The target was a VapC toxin family PIN domain ribonuclease from Candidatus Pacearchaeota.

Target sequence: MSGEGYLIDTNIFLEILLNQQYANDCEKLLKKISKSKDSFYVSSFTLHSIEVIMTRNKQEIALVDFLLFFDKSKIIRIDTSTSDEQYACKIMNESKLDFDDSIQLSLCKKSNLTIVSYDKHFDKTSIKRIEPSGLL

Starting minibinder: QRRRAGRGNFTPAERAEKRAVLRRIQARLAALERQYAAGEAEDPEEQEFVMDFLSIRIRVLENELA

Here is the predicted structure of the unmutated complex.
Amino acid sequence: MSGEGYLIDTNIFLEILLNQQYANDCEKLLKKISKSKDSFYVSSFTLHSIEVIMTRNKQEIALVDFLLFFDKSKIIRIDTSTSDEQYACKIMNESKLDFDDSIQLSLCKKSNLTIVSYDKHFDKTSIKRIEPSGLL
Amino acid sequence: QRRRAGRGNFTPAERAEKRAVLRRIQARLAALERQYAAGEAEDPEEQEFVMDFLSIRIRVLENELA
Repeated sequence: MSGEGYLIDTNIFLEILLNQQYANDCEKLLKKISKSKDSFYVSSFTLHSIEVIMTRNKQEIALVDFLLFFDKSKIIRIDTSTSDEQYACKIMNESKLDFDDSIQLSLCKKSNLTIVSYDKHFDKTSIKRIEPSGLL
Repeated sequence: QRRRAGRGNFTPAERAEKRAVLRRIQARLAALERQYAAGEAEDPEEQEFVMDFLSIRIRVLENELA
């Protein structure tokens, strides 16, 4: 891998799925992944979070179509171990992130990834954050 | 970040905004579909990608507005 590594945060996908303000920027980013030299990752935690949100809102059909996207994509799914999750608890106290963000931080530190996210709380941490517009 | 509200929980202003977005992306999808069918897509694989995501977004909005 000669490019950079990025972890795509949950809010990037939710921008698209929930038709939020930055939906178009997020779509453009996901479109560019297919031809990028860079590596893009998504955590199982992010996918499970989206699955809970969509099913609670009776959007199962849209969810299936969204999950089929990952079967076609170059996006690499990564899991947390229980050790990663324990570490996330530790950094919650240090970073003042909630648990969801602390999981993402743990993975980014472990694998030396930049997070793609609109959540500015990451700016006070040791990892780098970029918004989709910075990759277009 | 606001979680998606359940069906029928949106204010009239929120519903109007969602209907406006729906009309806009439906028109965009229709235009892309015509371009694709005419063989005019510059990158057919990328255009299919956009059309797939627009279809997903349309389904979400239709369900929200039902």

Every structure and binding outcome here was predicted by computation, and none was measured in a laboratory.

The first design combined D43W, F49K and N63Q, and it was predicted to bind far more weakly than the starting sequence. No reliable pose emerged, so we can reason only from what was replaced. The binder's D43 had formed a salt bridge with target K35, and its N63 had hydrogen-bonded to target K58 and Q59. Its F49 had rested against target L30, K31 and F69, a largely greasy surface that a charged lysine probably suited poorly.

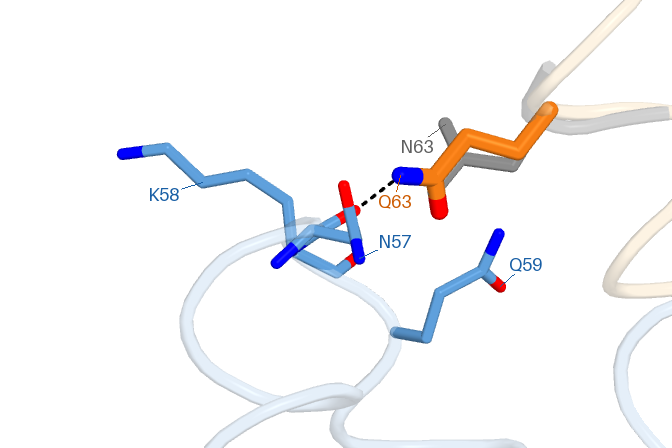
N63Q near target N57, K58 and Q59, with the old side chain in gray, the new one in orange and target residues in blue. Only one of the repeated predictions is pictured each time, with dashes for its possible hydrogen bonds; some don't hold up in repeat predictions, and the text doesn't count them.

Back on the starting sequence, R59I and L61M altered the binder's second helix, and the design underperformed in silico. Isoleucine still leaned on target I61 and A62, and methionine still met target N19. With the same partners on both sides, the contacts did not explain the decline.

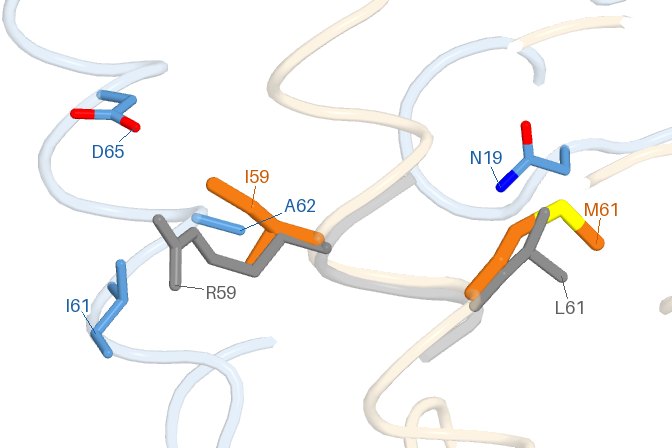
R59I and L61M with target N19, I61, A62 and D65.

A5R, G6R, D52F and R59A together also gave weaker predicted binding. The two new arginines, in the binder's N-terminal loop, found no stable partner. Phenylalanine at 52 traded a salt bridge with target K72 for packing against target D65 and F69, while alanine at 59 let go of target I61 and A62. Either loss could have contributed.

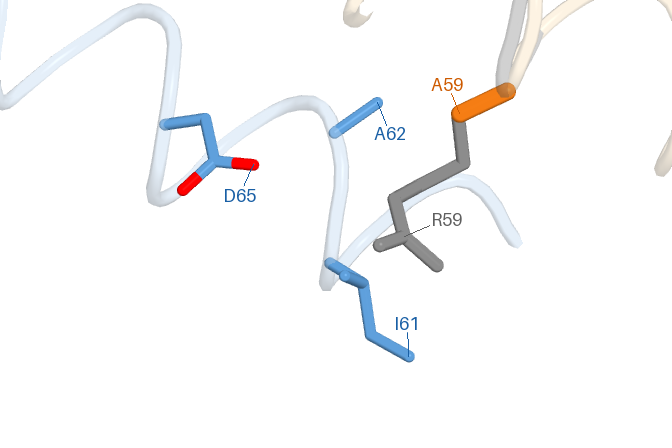
R59A beside target I61, A62 and D65.

The next design, A5M with F53M, outperformed the starting sequence in silico. Alanine at 5 had only grazed target N57, whereas methionine reached target L18, N57 and Q59, plausibly giving the loop a foothold. In the second helix, methionine at 53 kept the phenylalanine's contacts with target L30 and F69, gave up I16 and F66, and added E27. The binder's I56 also gained target F69, although its E46 lost a salt bridge to target K35. This design became the parent sequence, on which further edits were built.

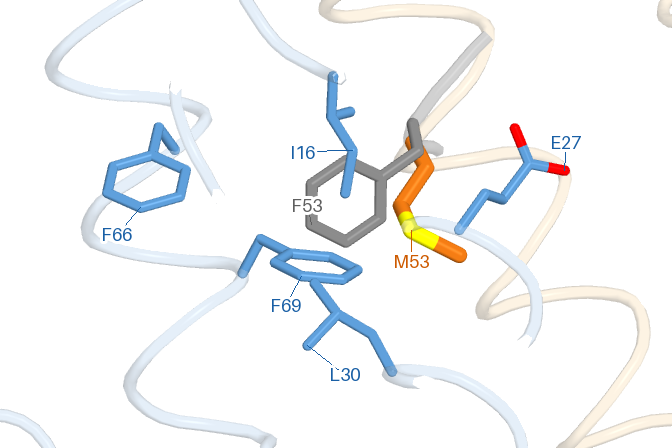
F53M among target I16, E27, L30, F66 and F69.

With E46L and L61I, predicted binding was much weaker than for the parent sequence. Leucine at 46 still lay against target K31, but offered no negative charge to that lysine-rich stretch. Isoleucine at 61 only brushed target N19, and the binder's R57 stopped packing there too. Poorer charge matching and a looser fit around N19 were both plausible causes.

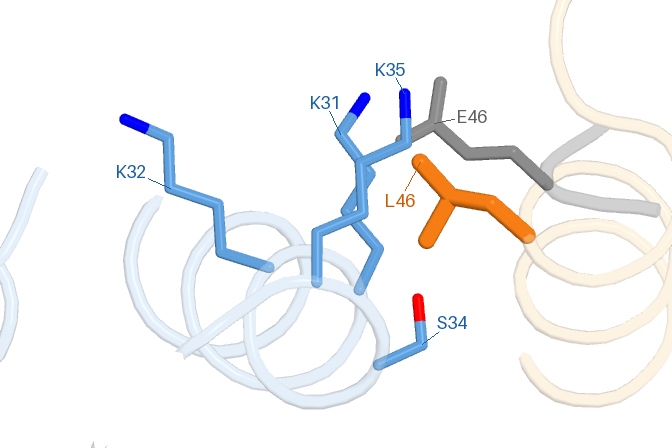
E46L facing target K31, K32, S34 and K35.

F49L, paired with the reversion M53F, underperformed in silico. Phenylalanine at 49 had covered target L30, K31, F69 and S73, but leucine retained only F69. The restored ring at 53 regained target I16 and F66 while losing E27, and the binder's D52 and I56 both came away from target F69. Packing on this patch seemed to thin overall, and the parent sequence stayed.

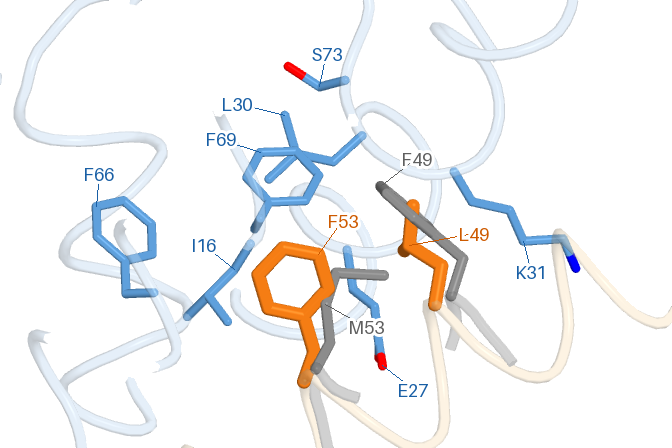
M53F and F49L with target I16, E27, L30, K31, F66, F69 and S73.

A design carrying D43S, E45P and F49V was predicted to bind more tightly. Valine, though small, held target L30, K31 and F69, which leucine had not managed. Serine at 43 gave up the salt bridge with target K35, but the binder's E46 now packed against that lysine, and its M53 reached target I16. Proline at 45 hardly met the target, though proline often suits the beginning of a helix. The binder's D52 and I56 again left target F69, so that loss need not be costly. All three edits entered the parent sequence.

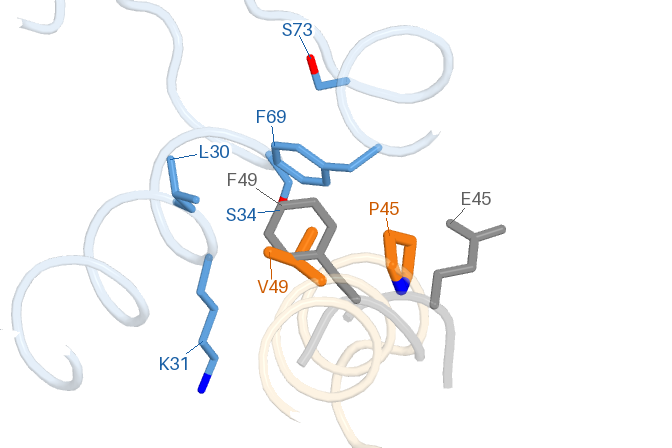
F49V and E45P near target L30, K31, S34, F69 and S73.

Next came E46K, V49T, I56L and N63A, which underperformed by a wide margin in silico. There was no dependable pose to inspect. Lysine at 46 would have brought positive charge toward target K31 and K35, and threonine at 49 a hydroxyl onto a greasy patch. Leucine reshaped the side chain that had rested on target D65 and F66, and alanine could not supply the side-chain hydrogen bonds of the binder's N63.

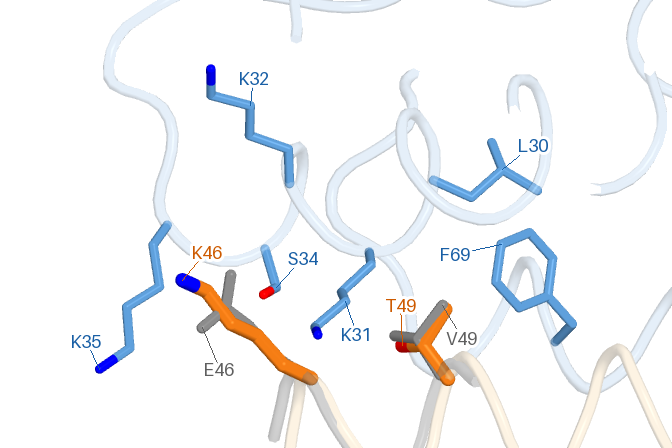
V49T and E46K with target L30, K31, K32, S34, K35 and F69.

R28M, E46A, D52I and R57P were likewise predicted to weaken binding greatly, and left the pose uncertain. Each removed a charge. The binder's R28 and R57 had paired with target E27, its D52 with target K72, and its E46 had sat by target K31 and K35. Proline at 57 also forfeited hydrogen bonds to target N19 and N24, and may have distorted the helix.

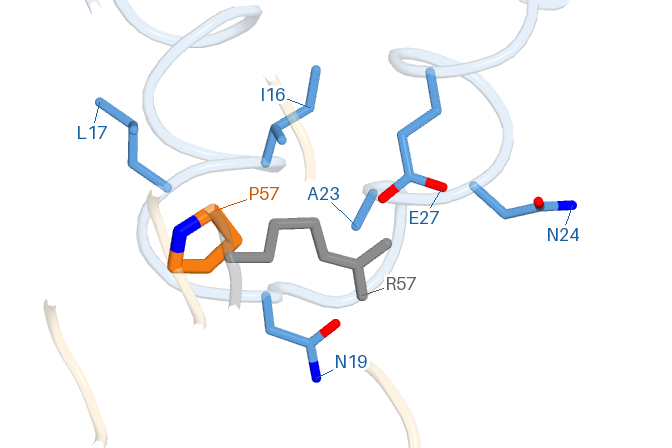
R57P near target I16, L17, N19, A23, N24 and E27.

The combination of I56M, R57K and L61Y heavily underperformed the parent sequence in silico. Again the binder could not be placed with confidence. Lysine kept the charge at 57 but lacked arginine's broad hydrogen-bonding head. Methionine was a more flexible partner for target D65 and F66, and tyrosine a bulkier one for target N19. Which mattered most was unclear.

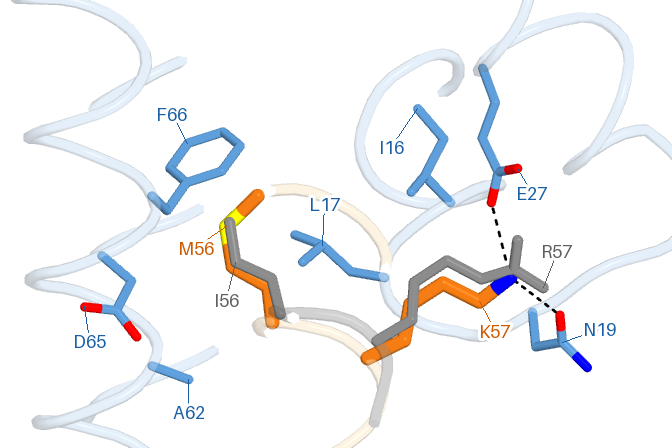
R57K and I56M with target I16, L17, N19, E27, A62, D65 and F66.

A13E with R59K left predicted binding about the same. Position 13, in the binder's first helix, had no lasting target contact before or after. Lysine at 59 exchanged packing on target I61 and A62 for a salt bridge with target D65, apparently an even trade. Neither edit was kept.

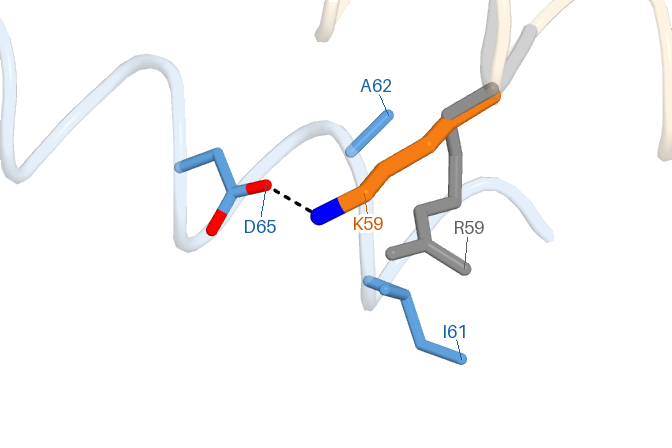
R59K beside target I61, A62 and D65.

R3Y, R7P, I25F and V60I produced a design that outperformed the parent sequence in silico. Neither loop arginine had held the target steadily. Now tyrosine at 3 lay on target L14, L18 and I53, and proline at 7 on target K58. The binder's M5 added target L17, and its M5 and G6 made backbone hydrogen bonds to target Q59 and N57, respectively. Isoleucine at 60 preserved valine's contacts with target Q59 and extended to L17, M54 and A62, while phenylalanine at 25 remained peripheral. The added hydrophobic coverage probably outweighed some lost contacts, including the hydrogen bond from binder R57 to target N24. This became the parent sequence.

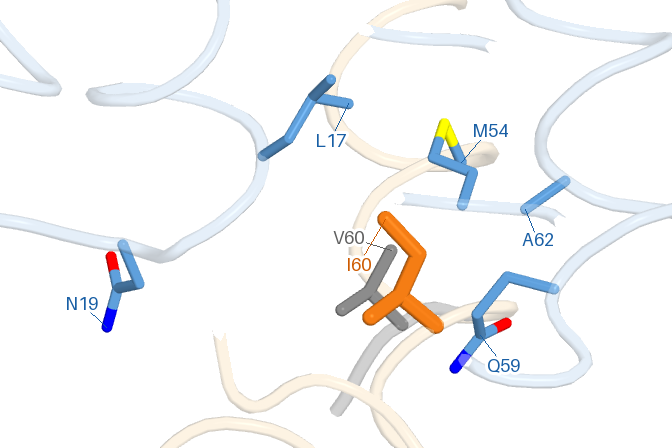
V60I among target L17, N19, M54, Q59 and A62.

The design with Q1S, Y3F, M5Y and V49A was predicted to bind more weakly. Serine at 1 lost only a fleeting contact. Phenylalanine at 3, however, kept target L14 but left L18 and I53 for Q20. Tyrosine at 5 picked up target I53, yet lost L17, M54 and methionine's backbone hydrogen bonds. Alanine at 49 scarcely reached valine's partners, and the binder's M53 lost target L30. Both the loop and the helix appeared less well seated.

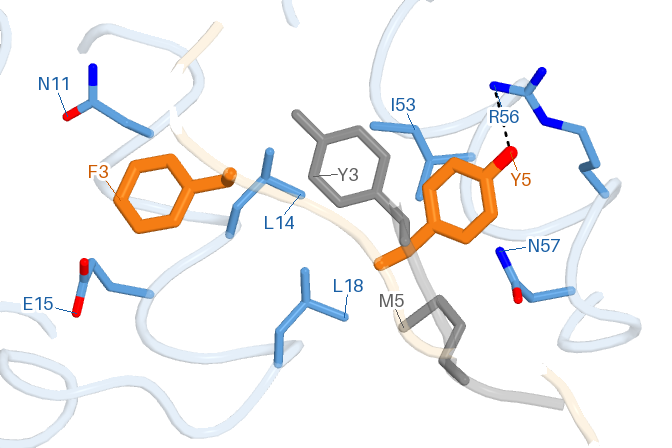
M5Y and Y3F with target N11, L14, E15, L18, I53, R56 and N57, the old binder overlaid on the new pose.

E46R and R57K together underperformed in silico. Arginine at 46 still packed on target K31 and K35, but now set like charges side by side. Lysine at 57 retained the salt bridge with target E27 and the packing on I16, while losing hydrogen bonds to target N19 and the I16 backbone. That suggested arginine offered more than charge here, although the two edits could not be separated.

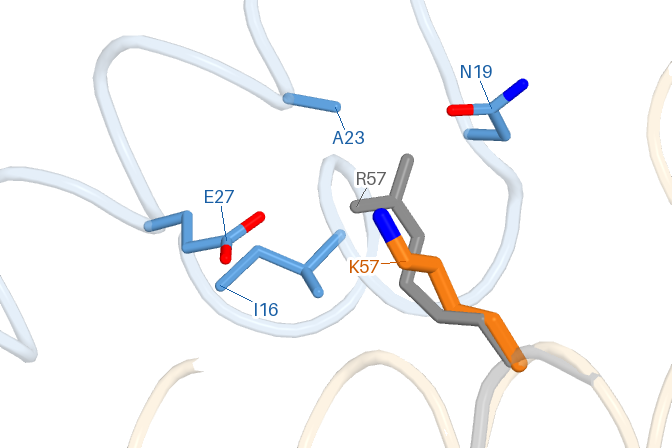
R57K with target I16, N19, A23 and E27.

For N9L, R15K and V50A, the prediction was tighter binding. Position 9 still only grazed target N57, and position 15 stayed clear of the target. Alanine at 50 largely withdrew from target E27 and K31, while the binder's M53 regained E27. A smaller neighbor may have let the methionine settle, but the contacts offered no firm explanation. These edits joined the parent sequence.

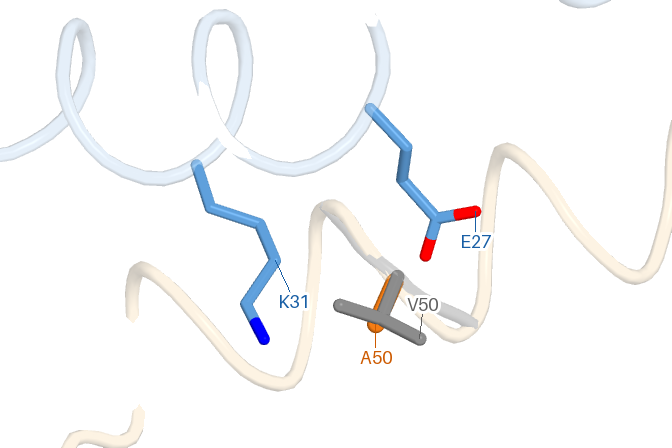
V50A opposite target E27 and K31.

Y3A, V49Y and I60L gave a design predicted to bind far more weakly. Tyrosine at 49 kept valine's partners, added target S34 and S73, and hydrogen-bonded to the backbone of target K74. Yet alanine at 3 lost target L14 and I53, leucine at 60 lost target M54, and the binder's M5 and M53 left target L17 and L30, respectively. New contacts at the rim apparently could not replace that hydrophobic packing.

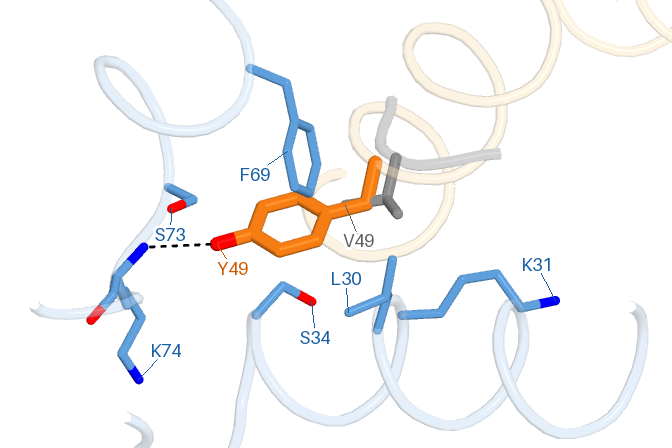
V49Y with target L30, K31, S34, F69, S73 and K74.

The best design overall was therefore the one that added N9L, R15K and V50A. It far outperformed the starting sequence in silico and had a confidently modelled interface.

Final sequence: QRYRMGPGLFTPAEKAEKRAVLRRFQARLAALERQYAAGEAESPPEQEVAMDMLSIRIRILENELA

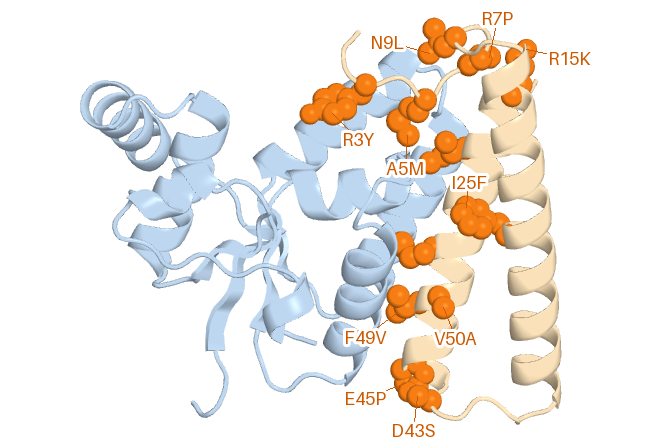
The whole final complex, with the target in pale blue, the binder in pale orange and side chains that differ from the start as orange spheres.

The predictions favored covering two hydrophobic areas of this target, though edits always came in groups, so individual preferences remained inferences. Around target L14, L17, L18, I53 and M54, they favored the binder's Y3, M5 and I60, with the loop backbone hydrogen-bonded to target N57 and Q59. Across target I16, L30, F66 and F69, they favored a compact valine at binder position 49, a flexible methionine at 53 and isoleucine at 56, with a small residue at 50.

Around that packing, the preferred designs kept the binder's E46 beside target K31 and K35, its D52 paired with target K72, its R57 engaging target I16, N19 and E27, and its N63 bonded to target K58 and Q59. Binder position 59 appeared to accept either arginine or lysine. The predictions argued against designs that removed the acid at 46, put lysine or threonine at 49, trimmed 3 or 49 to alanine, or replaced the binder's R57 or L61.